# Nanobody mutations against a Bryopsida dynein light chain

The target is dynein light chain from Bryopsida: MLDPSPSLLSRRAKLKEPSKAAEEQTLIGETDMPHLMQSHALRVASEALDSHNVTDCKEIACYIKKQFDKTYGAGWQCVTGVGFGSYITHSSGSFIHFCIGRLAVMLFKAAT

The starting binder is this nanobody, numbered sequentially along its chain: EVQLVESGGGLVQAGGSLRLSCVASGIIIGDHDLAWYRQPPGNERDWVATIGDEGTVYADSVKGRFTVSRDNAKNTLYLQMNSLEPEDTATYYCWDIDDDIWGQGTLVTVSS

Predicted starting complex, target first:
Amino acid sequence: MLDPSPSLLSRRAKLKEPSKAAEEQTLIGETDMPHLMQSHALRVASEALDSHNVTDCKEIACYIKKQFDKTYGAGWQCVTGVGFGSYITHSSGSFIHFCIGRLAVMLFKAAT
Amino acid sequence: EVQLVESGGGLVQAGGSLRLSCVASGIIIGDHDLAWYRQPPGNERDWVATIGDEGTVYADSVKGRFTVSRDNAKNTLYLQMNSLEPEDTATYYCWDIDDDIWGQGTLVTVSS
Repeated sequence: MLDPSPSLLSRRAKLKEPSKAAEEQTLIGETDMPHLMQSHALRVASEALDSHNVTDCKEIACYIKKQFDKTYGAGWQCVTGVGFGSYITHSSGSFIHFCIGRLAVMLFKAAT
Repeated sequence: EVQLVESGGGLVQAGGSLRLSCVASGIIIGDHDLAWYRQPPGNERDWVATIGDEGTVYADSVKGRFTVSRDNAKNTLYLQMNSLEPEDTATYYCWDIDDDIWGQGTLVTVSS
């Protein structure tokens, strides 16, 4: 029986609200992440933008990095902003560069 | 309230197998991203694996030896551990990522 009580509201149902998709264009650039991680990176970035001003790039990057550290183990790095170049070394399967609106996000796990 | 209870830990010889269980209450386990972590004696918690809607991701140190699965009817998350090594000795925790709730842990000791 799939009858969750009102006290068991799923976070995934709230994260799929259409308002985010209708308001900002998401463009995935370069990535070697598994699909699960790509989807998760987009969701975490969207959560960061819901809880921070879009100009708070450091706070947004901090939020995304901390969520990935919790979910996939320590060592994640995140850069956010508009118009930056980068050249980095990362662990296999742990890099994504994407945009939500004008904000670029680069998220990766440093090579060990 | 959300609760996670791990079980199935114990003493096992190197090369052996063990299956851990994490029984959830207060959530529908299939609606949440969940993870396994472990804490070796005297060390920090290490990420083991994360499972979500779109698949499972494993730490390199356990890939090919450990398998995560869910049984939604029992609201239970499993960790099947094969080819165990002494370095796998740790207290194993399940973690509800969405709610930031941890279980109390179950001890696994792998003897040489």

All structures and binding outcomes here are computed predictions, not measurements.

## 1. Aspartate 99 to asparagine

The aspartate 99 to asparagine variant should bind as well as the starting design. In CDR3, Asp99 only grazes target Arg11, and the neutral amide finds no lasting partner. The binder shifts and its Asp53 loses a salt bridge to target Arg12, at no evident cost. The mutation is not kept.

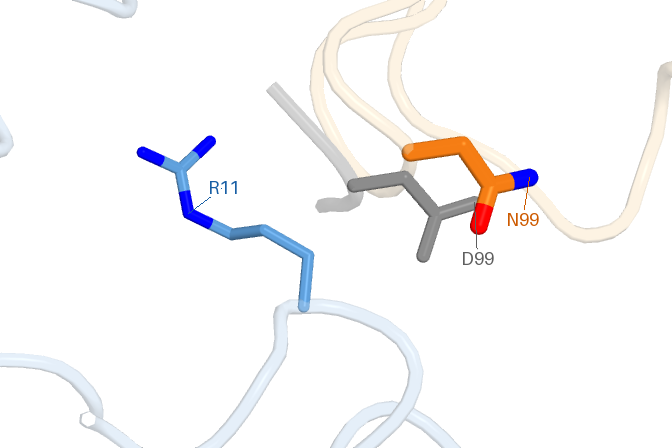
Aspartate 99 to asparagine near target Arg11, with the old side chain gray, the new one orange and the target blue. These views use one predicted model apiece and draw its polar contacts as dashes; the text follows the consensus of the predictions, so the two can differ.

## 2. Aspartate 98 to glycine

For this binder, aspartate 98 to glycine is predicted to be binding-neutral. Removing this CDR3 side chain ends its packing against target Arg11, and binder Asp53 again loses its salt bridge. Neither contact appears essential, and Asp98 stays.

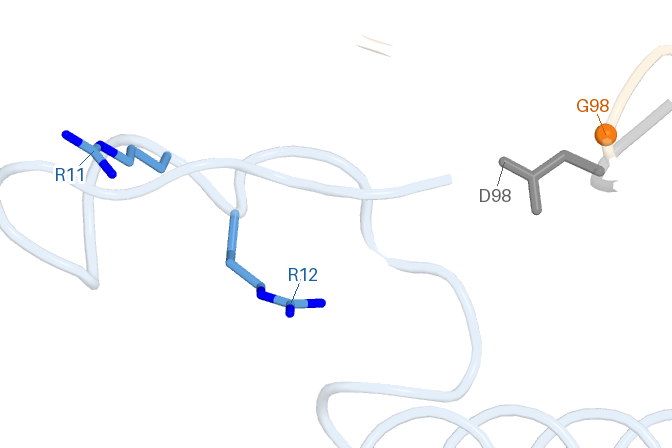
Aspartate 98 to glycine, with target Arg11 and Arg12.

## 3. Glycine 52 to serine

For the glycine 52 to serine variant, the predicted strength of binding shrinks. Gly52 in CDR2 brushes target Leu36, whereas the serine variant cannot be placed reliably. A side chain may crowd this spot or restrict the loop, so glycine is retained.

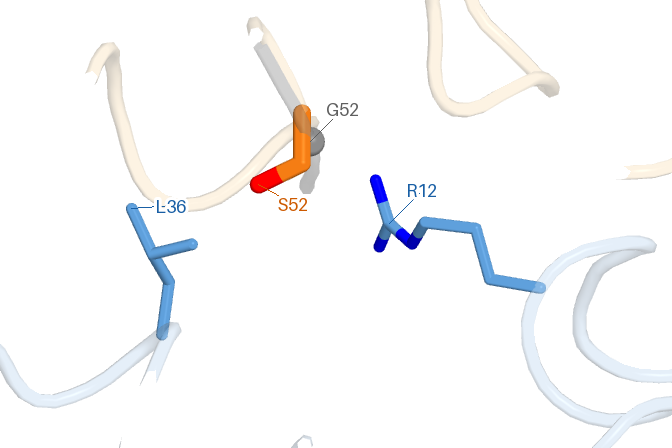
Glycine 52 to serine, with target Arg12 and Leu36.

## 4. Aspartate 100 to lysine

Put simply, aspartate 100 to lysine is expected to make the binder stick less tightly. Asp100 in CDR3 forms a salt bridge with target Lys70. Reversing its charge plausibly turns attraction into repulsion, although the resulting pose is uncertain. The mutation is discarded.

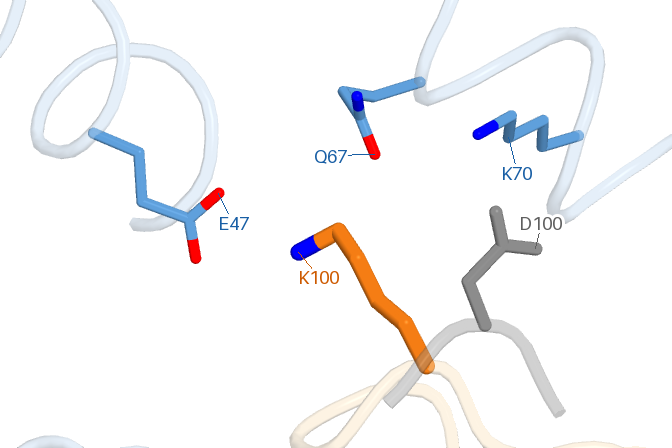
Aspartate 100 to lysine, with target Glu47, Gln67 and Lys70.

## 5. Threonine 50 to serine

With threonine 50 to serine, the modelled grip on the target loosens. Thr50 in CDR2 hydrogen-bonds to the backbone of target Thr71 and packs against Tyr72; the variant has no dependable pose. Serine keeps the hydroxyl but lacks the methyl, suggesting that nonpolar bulk matters here. Threonine stays.

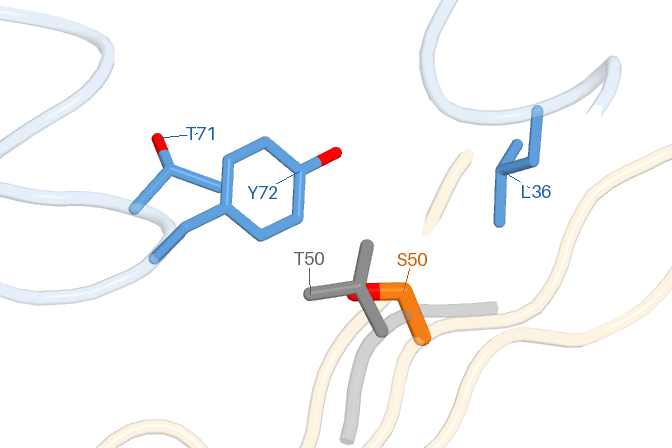
Threonine 50 to serine, with target Leu36, Thr71 and Tyr72.

## 6. Glycine 26 to threonine

Glycine 26 to threonine seems to leave predicted affinity intact. This CDR1 glycine only skims target Leu8, and threonine makes no persistent contact. The position appears peripheral, and the mutation is not adopted.

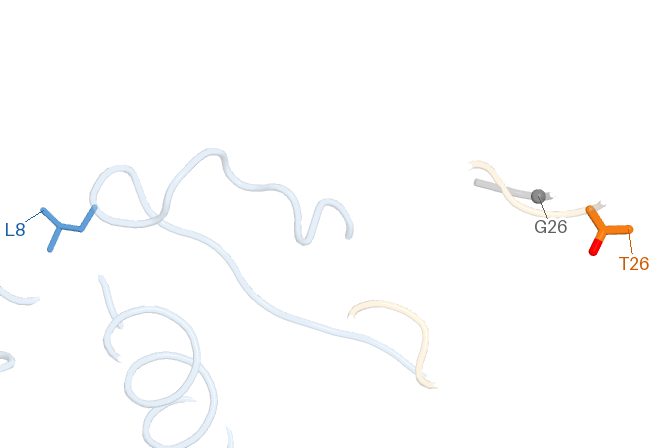
Glycine 26 to threonine, with target Leu8.

## 7. Glycine 55 to isoleucine

The glycine 55 to isoleucine variant should bind less tightly than the best design so far. Gly55 in CDR2 lightly touches target Leu36. Isoleucine might seem a good partner for leucine, but the variant has no trustworthy pose, perhaps because the loop needs glycine's small size or flexibility. Glycine stays.

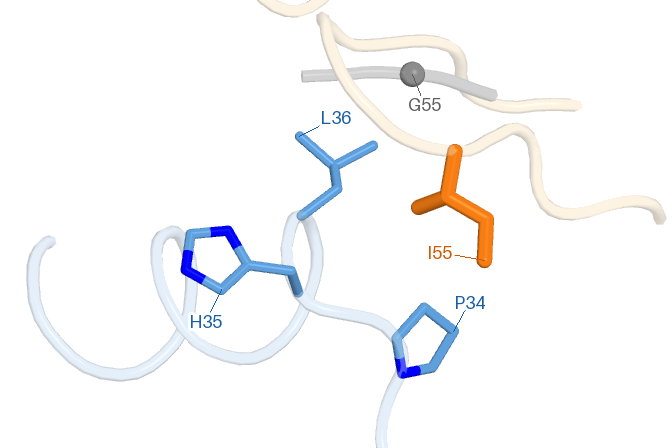
Glycine 55 to isoleucine, with target Pro34, His35 and Leu36.

## 8. Aspartate 98 to glutamate

Aspartate 98 to glutamate is computed to be binding-neutral. The longer CDR3 side chain keeps the charge but only grazes target Arg11, against which aspartate packs. Extra reach offers no apparent benefit, and the starting design stands.

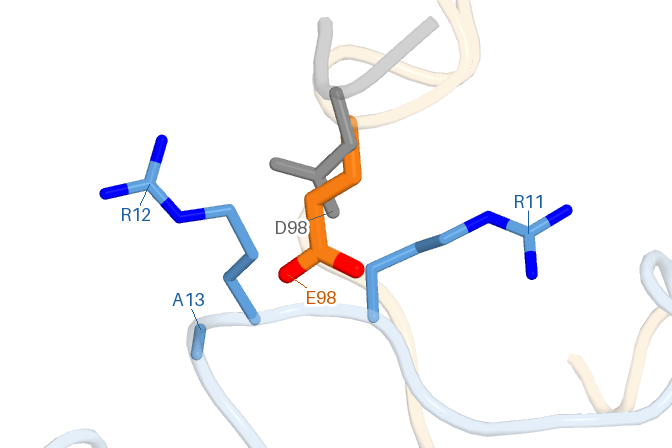
Aspartate 98 to glutamate, with target Arg11, Arg12 and Ala13.

## 9. Tryptophan 95 to serine

For the tryptophan 95 to serine variant, the predicted strength of binding grows greatly. Trp95 in CDR3 packs against target Lys70, while serine has no stable partner. The binder moves, losing the hydrogen bond from its framework Tyr37 to the Lys70 backbone and the salt bridge from its Asp53 to target Arg12. These losses do not explain the gain, though the bulky ring may have obstructed a better fit. This becomes the best design so far.

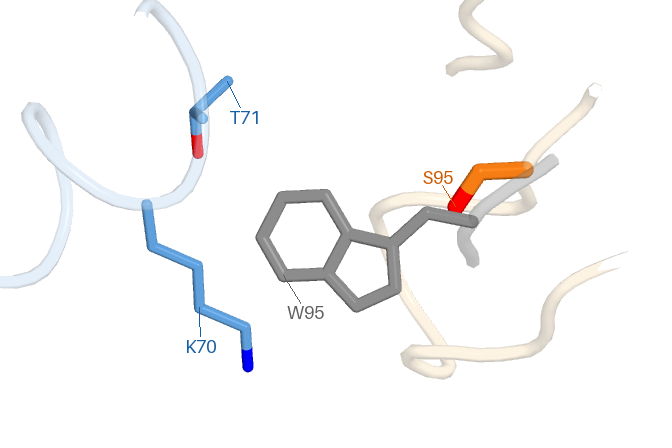
Tryptophan 95 to serine, with target Lys70 and Thr71.

## 10. Glycine 52 to serine, with Ser95 present

Glycine 52 to serine is now predicted to make the binder stick far less tightly. The light CDR2 contact with target Leu36 again gives way to an unreliable pose. The same result in both backgrounds supports a need for glycine, which is kept.

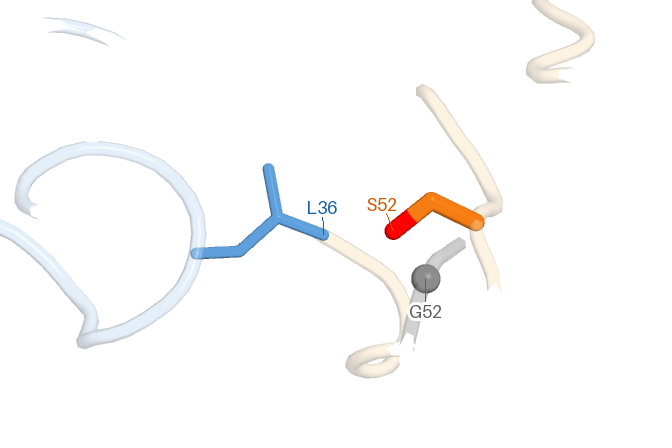
Glycine 52 to serine, with target Leu36.

## 11. Glutamate 54 to aspartate

The computed grip of the glutamate 54 to aspartate variant loosens. Both CDR2 side chains pack against target Leu36 and hydrogen-bond to Ser39, and aspartate also meets His35. The contacts therefore do not explain the loss, though the shorter chain may reach Ser39 less comfortably. Glutamate stays.

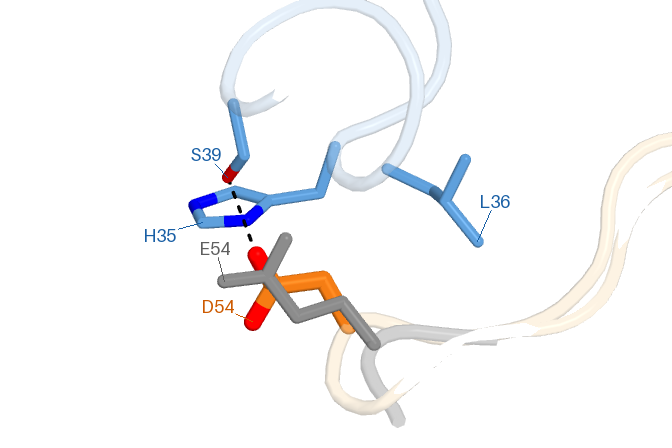
Glutamate 54 to aspartate, with target His35, Leu36 and Ser39.

## 12. Aspartate 98 to glutamine

Aspartate 98 to glutamine seems to preserve modelled affinity. In the Ser95 design, Asp98 of CDR3 forms a salt bridge with target Arg11. Glutamine gives this up and, as the binder shifts, just brushes target Arg43. The bridge appears dispensable, but the mutation gains nothing and is dropped.

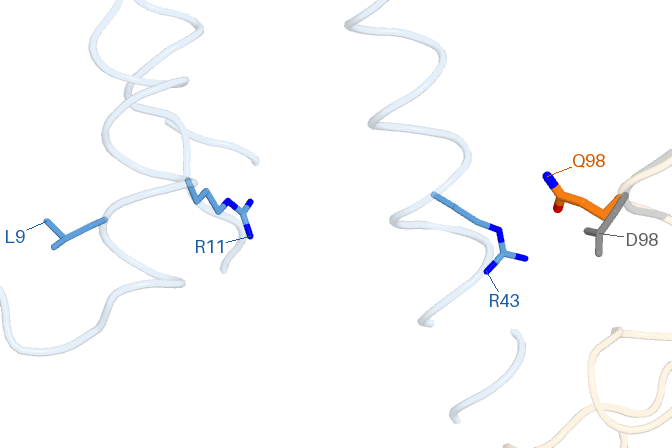
Aspartate 98 to glutamine, with target Leu9, Arg11 and Arg43.

## 13. Aspartate 98 to serine

The aspartate 98 to serine variant should bind as well as the best design so far. Serine replaces the bridge to target Arg11 with no lasting contact, and a shift also separates binder Asp100 from target Lys70. Losing that pair is thus tolerable here, hinting that repulsion contributed in candidate 4. Asp98 remains.

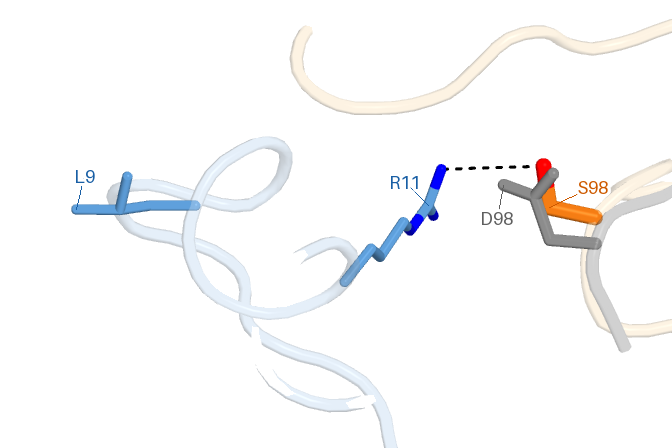
Aspartate 98 to serine, with target Leu9 and Arg11.

## 14. Isoleucine 101 to glutamine

For this binder, isoleucine 101 to glutamine is predicted to help binding. Neither side chain at this CDR3 position holds contact with the target, so the effect is probably indirect. In the altered pose, binder Ile97 packs against target His40, while binder Asp98 approaches the like-charged target Glu47. Gln101 is carried forward with Ser95.

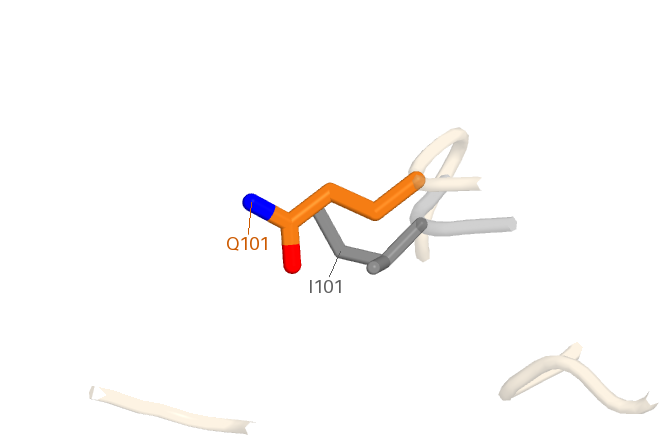
Isoleucine 101 to glutamine, with no target residue close enough to be drawn.

## 15. Isoleucine 97 to lysine

For the isoleucine 97 to lysine variant, the expected strength of binding shrinks sharply. Ile97 in CDR3 packs against target His40 and Thr71. In a shifted pose, lysine keeps Thr71 but loses His40 and brings positive charge near target Arg43. That repulsion and the lost packing probably outweigh any relief from binder Asp98 leaving target Glu47. Isoleucine stays.

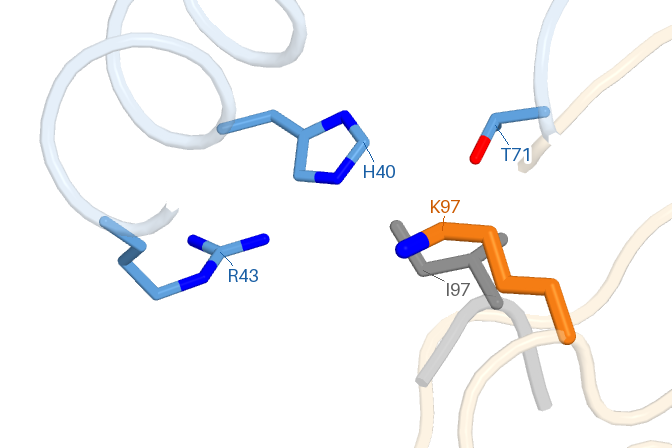
Isoleucine 97 to lysine, with target His40, Arg43 and Thr71.

## 16. Aspartate 98 to proline

Put simply, aspartate 98 to proline should make the binder stick much less tightly. Asp98 now forms a salt bridge with target Arg43, despite nearby Glu47. Proline instead lies against target Lys70 and Thr71, and the repositioned binder loses the packing of its Ile97 on target His40. Since other replacements were tolerated in earlier backgrounds, proline's rigid backbone, the loss of the newer bridge, or both may be responsible. The mutation is discarded.

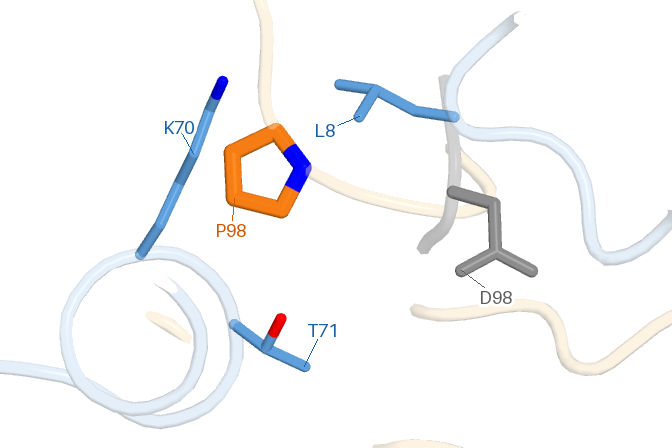
Aspartate 98 to proline, with the old binder laid onto the new pose and target Leu8, Lys70 and Thr71 drawn.

## 17. Threonine 50 to valine

With threonine 50 to valine, the predicted grip tightens. By now Thr50 in CDR2 only packs against target Leu36. Valine swaps the hydroxyl for a methyl and also reaches target Tyr72, so a branched, nonpolar residue appears to suit this patch, consistent with the serine result. As the binder moves, its Asp33 packs against and hydrogen-bonds to target His40, and its Trp47 trades packing on Thr71 for a hydrogen bond to the Tyr72 backbone. Binder Ile97 leaves His40 and Thr71. Val50 is kept.

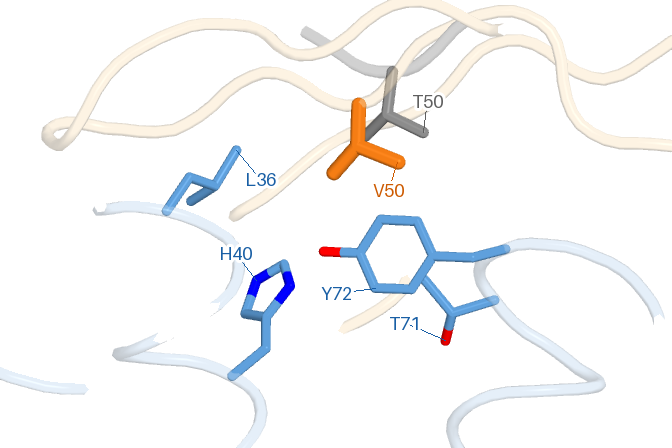
Threonine 50 to valine, with target Leu36, His40, Thr71 and Tyr72.

## What the predictions favor

The best design overall combines Val50, Ser95 and Gln101, has a confidently modelled interface, and is predicted to bind far better than the start.

Its sequence is: EVQLVESGGGLVQAGGSLRLSCVASGIIIGDHDLAWYRQPPGNERDWVAVIGDEGTVYADSVKGRFTVSRDNAKNTLYLQMNSLEPEDTATYYCSDIDDDQWGQGTLVTVSS

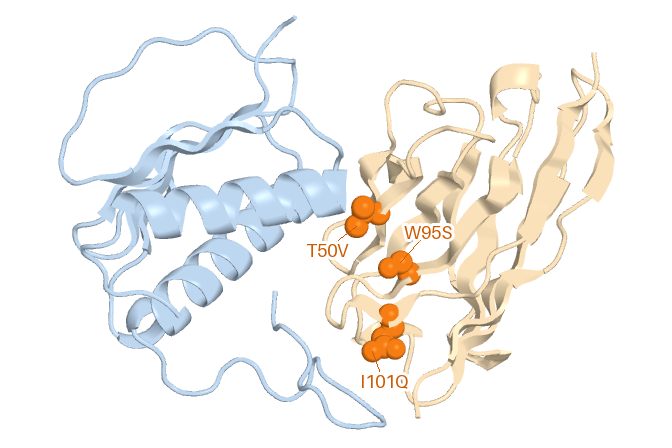
The final complex, with the target pale blue, the binder pale orange and side chains differing from the start as orange spheres.

The predictions favor nonpolar packing on the target's helical residues Leu36 and Tyr72, supplied by binder Val50. Framework Trp47 adds packing on Tyr72, and Tyr37 and Trp47 hydrogen-bond to the target backbone at Thr71 and Tyr72, respectively. Binder Ile28, Asp31 and Val57 rest against target loop residues Leu9, Ser10 and Pro34.

Acidic side chains suit the target's basic residues: binder Asp33 and Asp98 pair with Arg43, Asp53 with Arg12, and Asp100 with Lys70, although several salt bridges proved dispensable in earlier poses. Binder position 54, which hydrogen-bonds to target Ser39, favors glutamate over aspartate.

Away from direct contact, the models prefer small serine to tryptophan at binder position 95, and polar glutamine to isoleucine at 101. They argue for keeping glycine at 52 and 55, and against serine at 50, proline at 98, and lysine at 97 or 100, where it would face the target's own positive charges.